Side-chain recognition between a nanobody and a Rhizobium DUF982 protein

Target, a DUF982 domain-containing protein from an unclassified Rhizobium, or possibly one domain of it: MFVSSPVKIRSIAIRFDGSDRWHKAVSVTDLAELLLSRRWPRSSDDAMWRTALVACLASQRSEAKAGKARKAFIKAALRAALIVKADTRVH

Starting nanobody: QVQLVETGGGLVQPGGSLRLSCTASGFTFSNYWMHWVRQAPGKGLEWLSGISRDGSMIFYADSVKGRFTISRDNAKNTLYLQMNSLQPDDTAVYFCAKLGDFYLGDSYMWWGQGTQVTVSS

Predicted starting complex, target first:
């Protein structure tokens, strides 16, 4: 059994629709987990969600790909009408 | 404690088929998306496929789409990968993986020791 240290990103906070709680992501693994959350609003043919998920999964061992994954995540979150804050001051 | 154990690897000729299995323990298997990834010699980790908790949503990387089939049996805590039309470029160590649980503070990617697949004449 192996556990890998997550590839870090500049943090993102999101808030799901109808919620006051912020969810802060600091790694590509956090981003993937948010995309896979039961609370993420999606349909089975949401291409932007799929693109973000694939990008996050492909960057698990690649710091070079992490920036692209972060950008794809932000696009998917905004398309899903989530509130996005791209810094660490959410408290 | 999370455990993932991959089996079913081996040596196969080009065009051949293999079926990989991954047995999971130490967590509620049916609550998590599961994934297959691989690492070829001298290369980084490549995500291959993911399957939703109940199996209703399935995704493939373009490199394996149409040749590989992911499935799961939640009653047996087992994940499968059927690999057909194998080529030398498919030679790698294959791992099953799960992501952590954000609500439980587990932000790691969990994977087993892997199973070697070698495609050669």
């Amino acid at each position: 059994m192996f556990v890998s240290s997550p590839v870090k990103i500049r943090s993102i906070a999101i808030r799901f629709d109808g919620s006051d709680r912020w969810h802060k992501a600091v790694s590509v693994t956090d981003l993937a987990e948010l995309l896979l959350s039961r609370r993420w609003p999606r349909s089975s043919d949401d291409a932007m969600w799929r693109t973000a998920l694939v990008a996050c999964l492909a960057s698990q061992r690649s710091e070079a790909k992490a920036g692209k994954a972060r950008k794809a995540f932000i696009k998917a979150a905004l398309r899903a009408a989530l509130i996005v804050k791209a810094d660490t001051r959410v408290h | 404690q999370v455990q993932l154990v991959e089996t079913g690897g081996g040596l196969v000729q080009p065009g051949g088929s293999l079926r990989l299995s991954c047995t999971a323990s130490g967590f509620t298997f049916s609550n998590y998306w599961m994934h297959w990834v691989r690492q070829a010699p001298g290369k980084g980790l490549e995500w291959l496929s993911g399957i939703s908790r109940d199996g209703s949503m399935i995704f493939y990387a373009d490199s394996v789409k149409g040749r590989f089939t992911i499935s799961r049996d939640n009653a047996k805590n087992t994940l499968y990968l059927q690999m057909n039309s194998l080529q030398p470029d498919d030679t790698a160590v294959y791992f099953c993986a799960k992501l952590g649980d954000f609500y439980l503070g587990d932000s790691y990617m969990w994977w087993g020791q892997g199973t070697q697949v070698t495609v050669s004449s």

The site centred on the target's helical residues from Thr29 to Leu36 and Trp49 to Ala58, where nonpolar side chains accompanied the acidic Asp30 and Glu33. The target's N-terminal residues, a strand bearing His23 and a loop bearing Arg38 and Arg39 also contributed. Both chains are numbered sequentially, without an antibody numbering scheme. Nothing was measured in a laboratory; every structure and outcome was computed.

1. F59L changed a CDR2 phenylalanine that rested against the target's Trp49 and Arg50. Under this edit, predicted affinity moved upward, and the variant became the parent sequence. Leu59 kept target Arg50 and exchanged Trp49 for Leu53, suggesting that a branched aliphatic group fitted this helix face better than a flat ring.

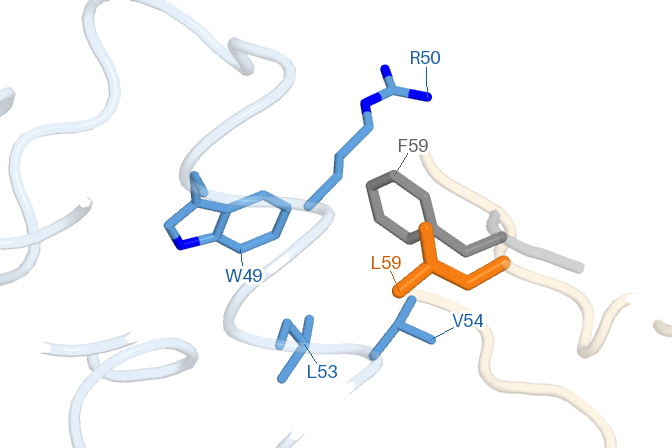
F59L, with the old side chain in gray, the new in orange, and target Trp49, Arg50, Leu53 and Val54 in blue. Here and below, any dashes link polar atoms that lie close in one sampled model; the text counts only contacts that most of the models share.

2. M57Y replaced a CDR2 methionine lying on target Trp49. In the mutant, modelled binding was roughly preserved, and the parent sequence stood. Tyr57 only grazed target Arg50, so the methionine's contact was probably a minor contribution.

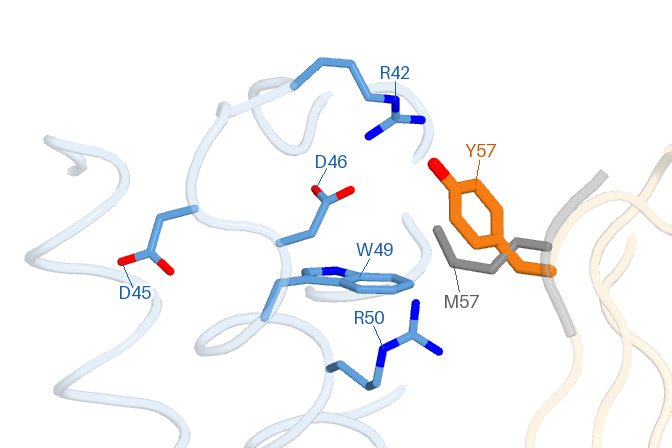
M57Y beside target Arg42, Asp45, Asp46, Trp49 and Arg50.

3. M109V shortened a CDR3 residue that touched target Gln60 and shared a main-chain hydrogen bond with target Ser4. Compared with the parent sequence, it was predicted to reduce affinity and was set aside. Val109 kept that bond, and binder Trp111 gained one to the same serine, but the Gln60 contact disappeared. Methionine's reach appeared to matter.

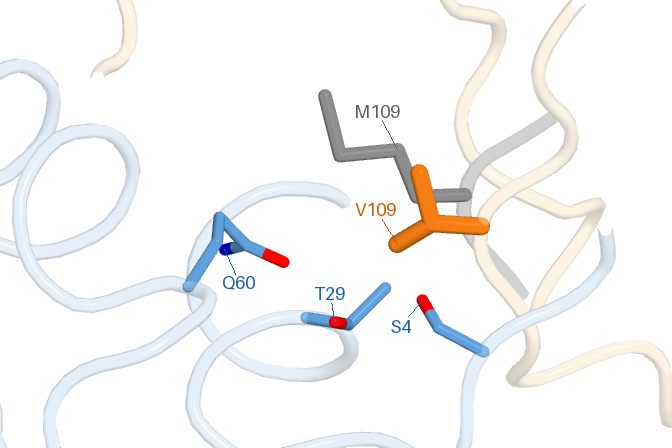
M109V with target Ser4, Thr29 and Gln60.

4. W33F altered the CDR1 tryptophan that lay against target Leu36, Trp49 and Leu53. Under this edit, computed binding was worse, and Trp33 stayed. Phe33 reached only Leu36, presumably because the smaller ring could not span the nonpolar patch as the indole had.

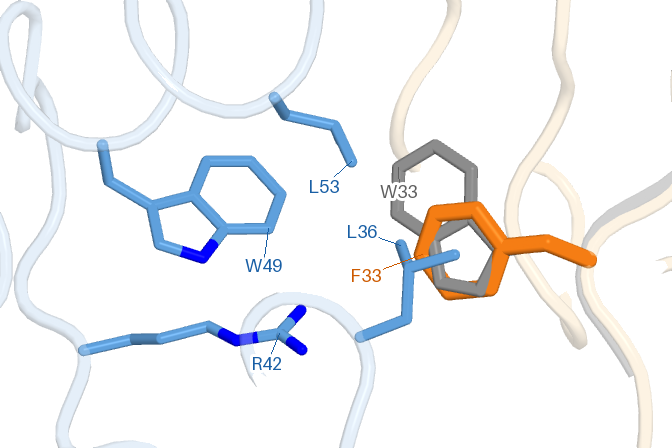
W33F among target Leu36, Arg42, Trp49 and Leu53.

5. F102L changed a CDR3 residue that contacted target His23, Lys24, Asp30, Glu33 and Leu34, with its backbone hydrogen-bonded to Glu33. Predicted affinity hardly moved, and Phe102 was retained. Leucine gave up His23 and Lys24 but kept the rest, which implied that a smaller nonpolar group could do the essential work.

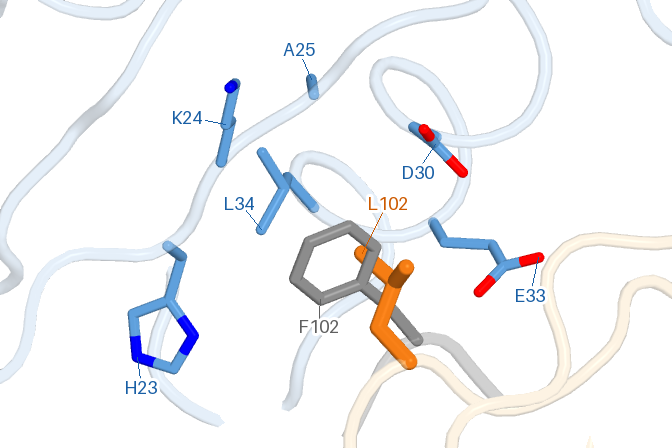
F102L with target His23, Lys24, Asp30, Glu33 and Leu34.

6. R53Y + I58T were both CDR2 edits. Arg53 had hydrogen-bonded to the backbone of target Leu36 while lying against the like-charged target Arg38; Ile58 had no lasting contact. Modelled binding of the mutant was enhanced, and both edits entered the parent sequence. Tyr53 kept the arginine's contacts without its charge, and the Thr58 backbone bonded to target Arg50, although packing lapsed between binder Trp33 and target Leu53, and between binder Phe102 and target Glu33. Relief of repulsion and the new bond were both plausible causes, which this step could not separate.

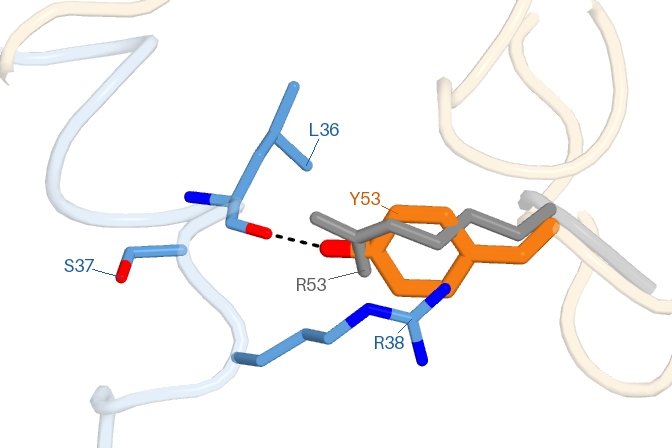
R53Y beside target Leu36, Ser37 and Arg38.

7. Y103A removed a CDR3 ring that leaned on target His23 and Arg39. Relative to the parent sequence, it was predicted to reduce affinity greatly and was not kept. Ala103 made no persistent contact, and renewed packing of binder Phe102 on target Glu33 apparently could not replace the tyrosine's broad surface.

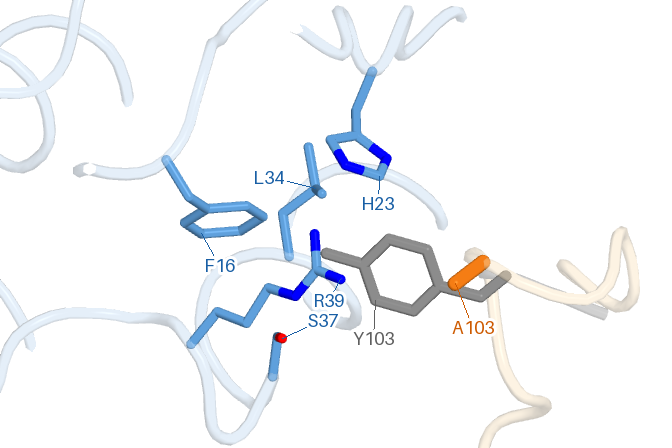
Y103A with target Phe16, His23, Leu34, Ser37 and Arg39.

8. G100T added a side chain to a CDR3 glycine whose backbone hydrogen-bonded to target Glu33. Under this edit, expected binding was far worse, so Gly100 remained. Thr100 merely brushed Glu33, and binder Phe102 lost its own backbone bond to that residue and its contact with target Lys24, while binder Ser107 met target Thr29. The branched side chain probably disturbed the loop shape that presented main-chain amides to the carboxylate.

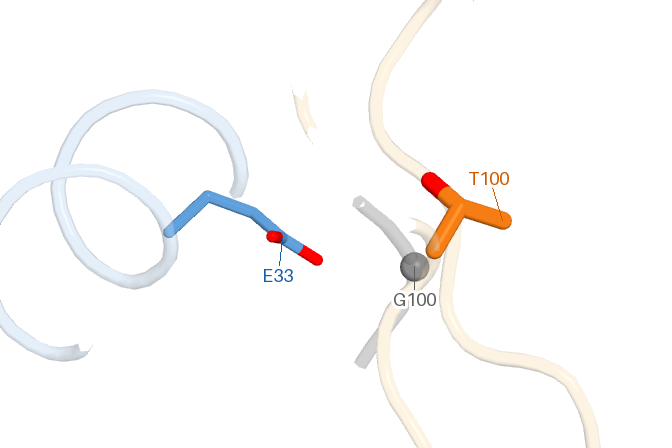
G100T next to target Glu33.

9. F102R put a charge where phenylalanine touched target His23, Lys24, Asp30 and Leu34. Computed affinity moved downward, and the parent sequence was unchanged. Arg102 formed a salt bridge with Asp30, bonded to the Lys24 backbone and lay against target Glu33, keeping its backbone bond there. However, the His23 and Leu34 contacts vanished, as did the bond from binder Ser107 to Asp30. The new polar pairings seemingly did not repay what they displaced.

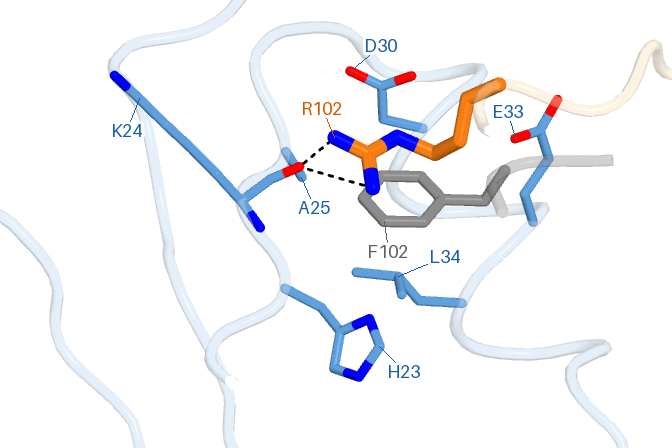
F102R among target His23, Lys24, Asp30, Glu33 and Leu34.

10. W33T placed a small polar residue where tryptophan covered target Leu36 and Trp49. The mutant's predicted binding was sharply diminished, and the edit was dropped. It could not be placed reliably on the target, so no new contacts could be read. Together with step 4, the result suggested a need for a large nonpolar surface here.

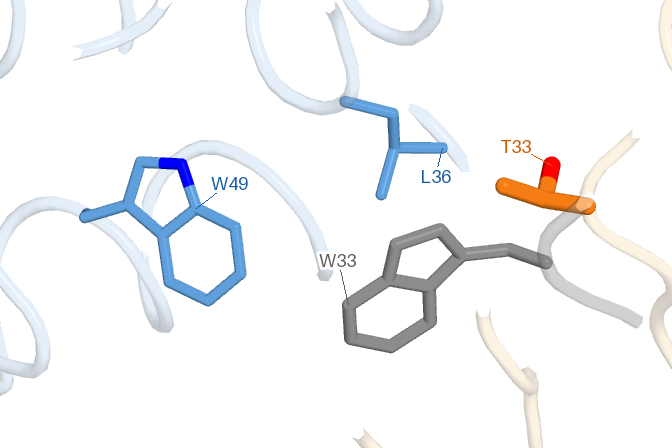
W33T with target Leu36 and Trp49.

11. Y53W + S107Q changed the tyrosine that bonded to the target's Leu36 backbone and rested on its Arg38, along with a CDR3 serine that bonded to target Asp30. Against the parent sequence, the pair was predicted to reduce affinity, and neither edit was kept. Trp53 still touched Arg38 and Gln107 touched Asp30, but the hydrogen bonds were gone. Either loss might have been responsible.

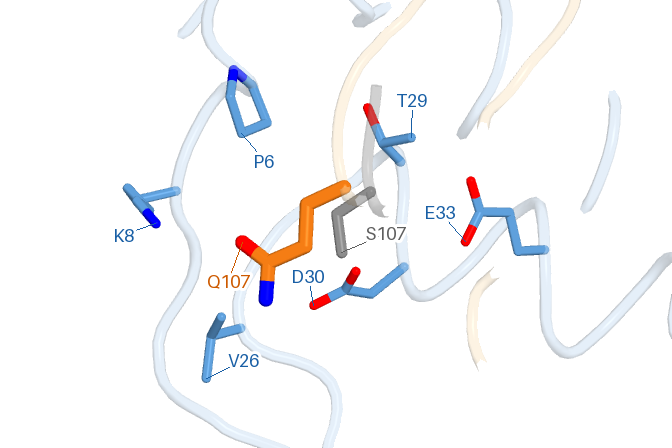
S107Q near target Pro6, Thr29, Asp30 and Glu33.

12. S107H exchanged that same serine, the partner of target Asp30, on its own. Under this edit, modelled binding was better, and His107 joined the parent sequence. The hydrogen bond persisted, binder Tyr103 gained target Phe16 and Ser37, and target Val54 passed from binder Trp47 to Leu59. Histidine may have preserved the polar link while seating the nanobody more favorably.

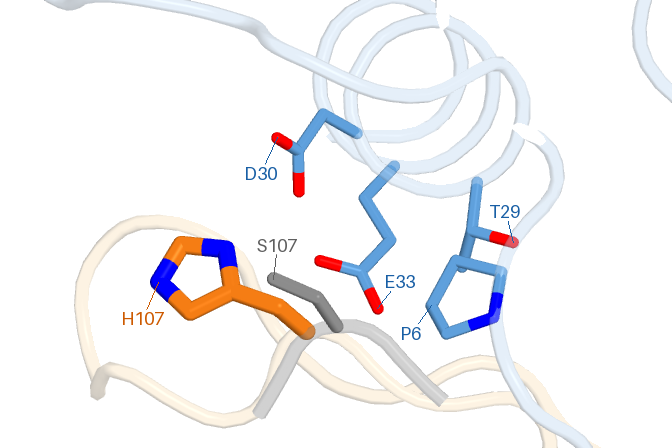
S107H with target Pro6, Thr29, Asp30 and Glu33.

13. D101H replaced a CDR3 aspartate that only skimmed target Glu33. Predicted affinity moved steeply downward, and Asp101 was retained. His101 was equally peripheral, so its own contacts did not explain the result. Binder Tyr103, however, lost target Phe16, Leu34 and Ser37, hinting that the aspartate supported the loop's conformation.

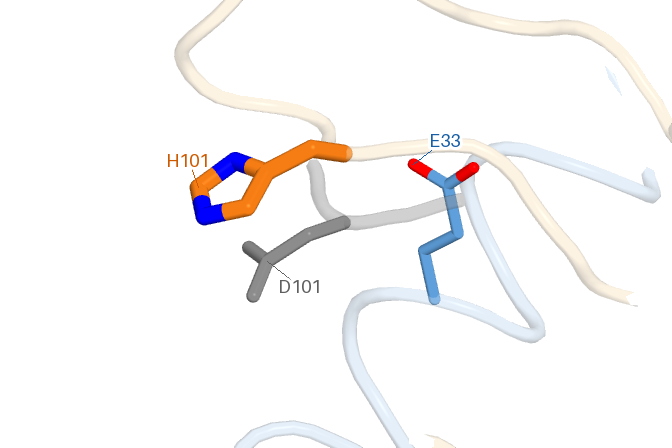
D101H beside target Glu33.

14. Y103E substituted an acid for the ring that now contacted target Phe16, His23, Leu34, Ser37 and Arg39. Computed binding of the mutant was greatly diminished, and the parent sequence stood. Glu103 made salt bridges with target Arg21 and Arg39, but the ring's packing was lost, along with the hydrogen bonds of binder Tyr53 and Thr58. Binder Asp106 also ceased to crowd target Glu33, yet better charge pairing apparently could not offset the poorer fit.

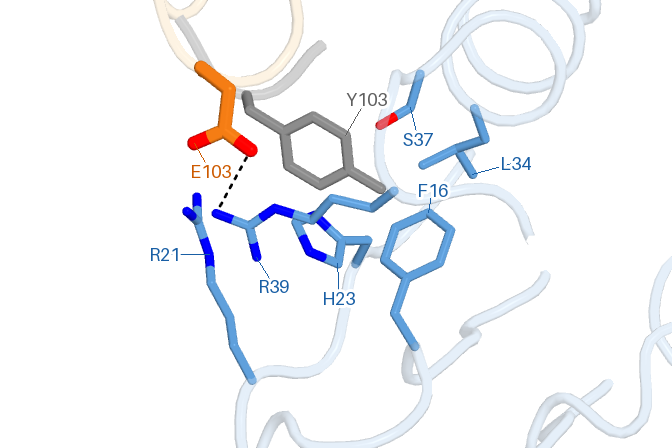
Y103E among target Phe16, Arg21, His23, Leu34, Ser37 and Arg39.

15. N31D + Y103I altered the same tyrosine and a CDR1 asparagine in glancing contact with target Arg38. Compared with the parent sequence, the pair was predicted to reduce affinity and was set aside. Asp31 remained marginal, while Ile103 held only target Phe16 and His23. Reduced coverage was the likelier cause, although neither edit was tested alone.

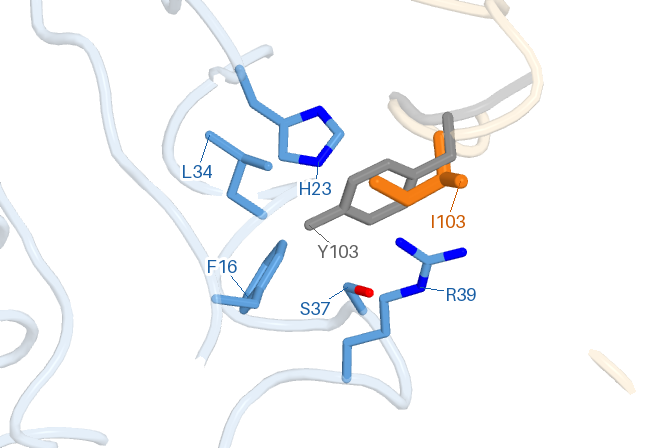
Y103I with target Phe16, His23, Leu34, Ser37 and Arg39.

16. H35Y enlarged a CDR1 histidine that sat against target Leu57. Under this edit, expected binding was far worse, and His35 stayed. Tyr35 still touched Leu57 and binder Trp47 regained target Val54, but binder Tyr103 lost target Phe16, Leu34 and Ser37. The added bulk may have shifted the nanobody at the expense of CDR3.

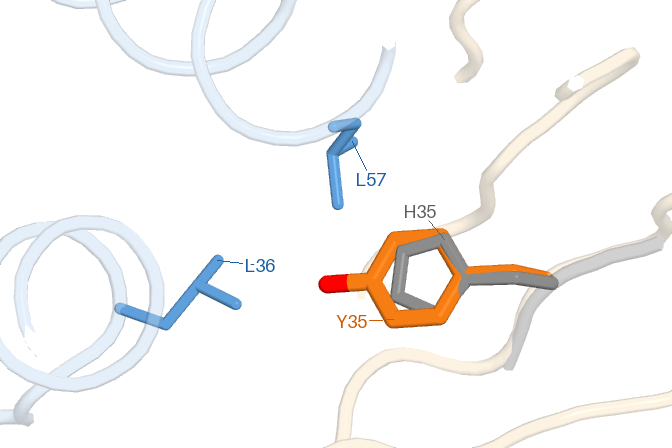
H35Y beside target Leu36 and Leu57.

The best design of the series came from step 12 and carried R53Y + I58T + F59L + S107H. Its predicted binding ranked far above that of the start, with moderate confidence in the modelled interface.

Final nanobody: QVQLVETGGGLVQPGGSLRLSCTASGFTFSNYWMHWVRQAPGKGLEWLSGISYDGSMTLYADSVKGRFTISRDNAKNTLYLQMNSLQPDDTAVYFCAKLGDFYLGDHYMWWGQGTQVTVSS

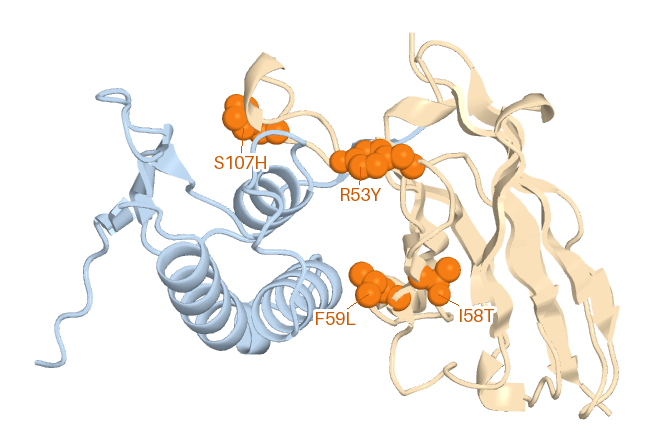
The whole final complex, with the target in pale blue, the binder in pale orange and the side chains that differ from the start as orange spheres.

Against this target, the predictions favored broad aromatic side chains at binder positions 33 and 103: tryptophan across target Leu36 and Trp49, and tyrosine among target Phe16, His23 and Arg39. Elsewhere on the binder, they preferred leucine at 59, methionine's length at 109, and a nonpolar residue at 102, where phenylalanine and leucine served about equally. Position 57 tolerated tyrosine. Binder Tyr108, Trp110 and Trp111 covered the target's N-terminal segment but were never varied.

The favored polar contacts were hydrogen bonds from binder His107 to target Asp30, and from the backbone of binder Gly100 and Phe102 to target Glu33. Binder Tyr53 and Thr58 were favored as a pair, placing a neutral residue beside target Arg38. The predictions disfavored added bulk at binder positions 35 and 100, histidine in place of Asp101, smaller residues at 33 and 103, and trading packing for salt bridges at 102 or 103.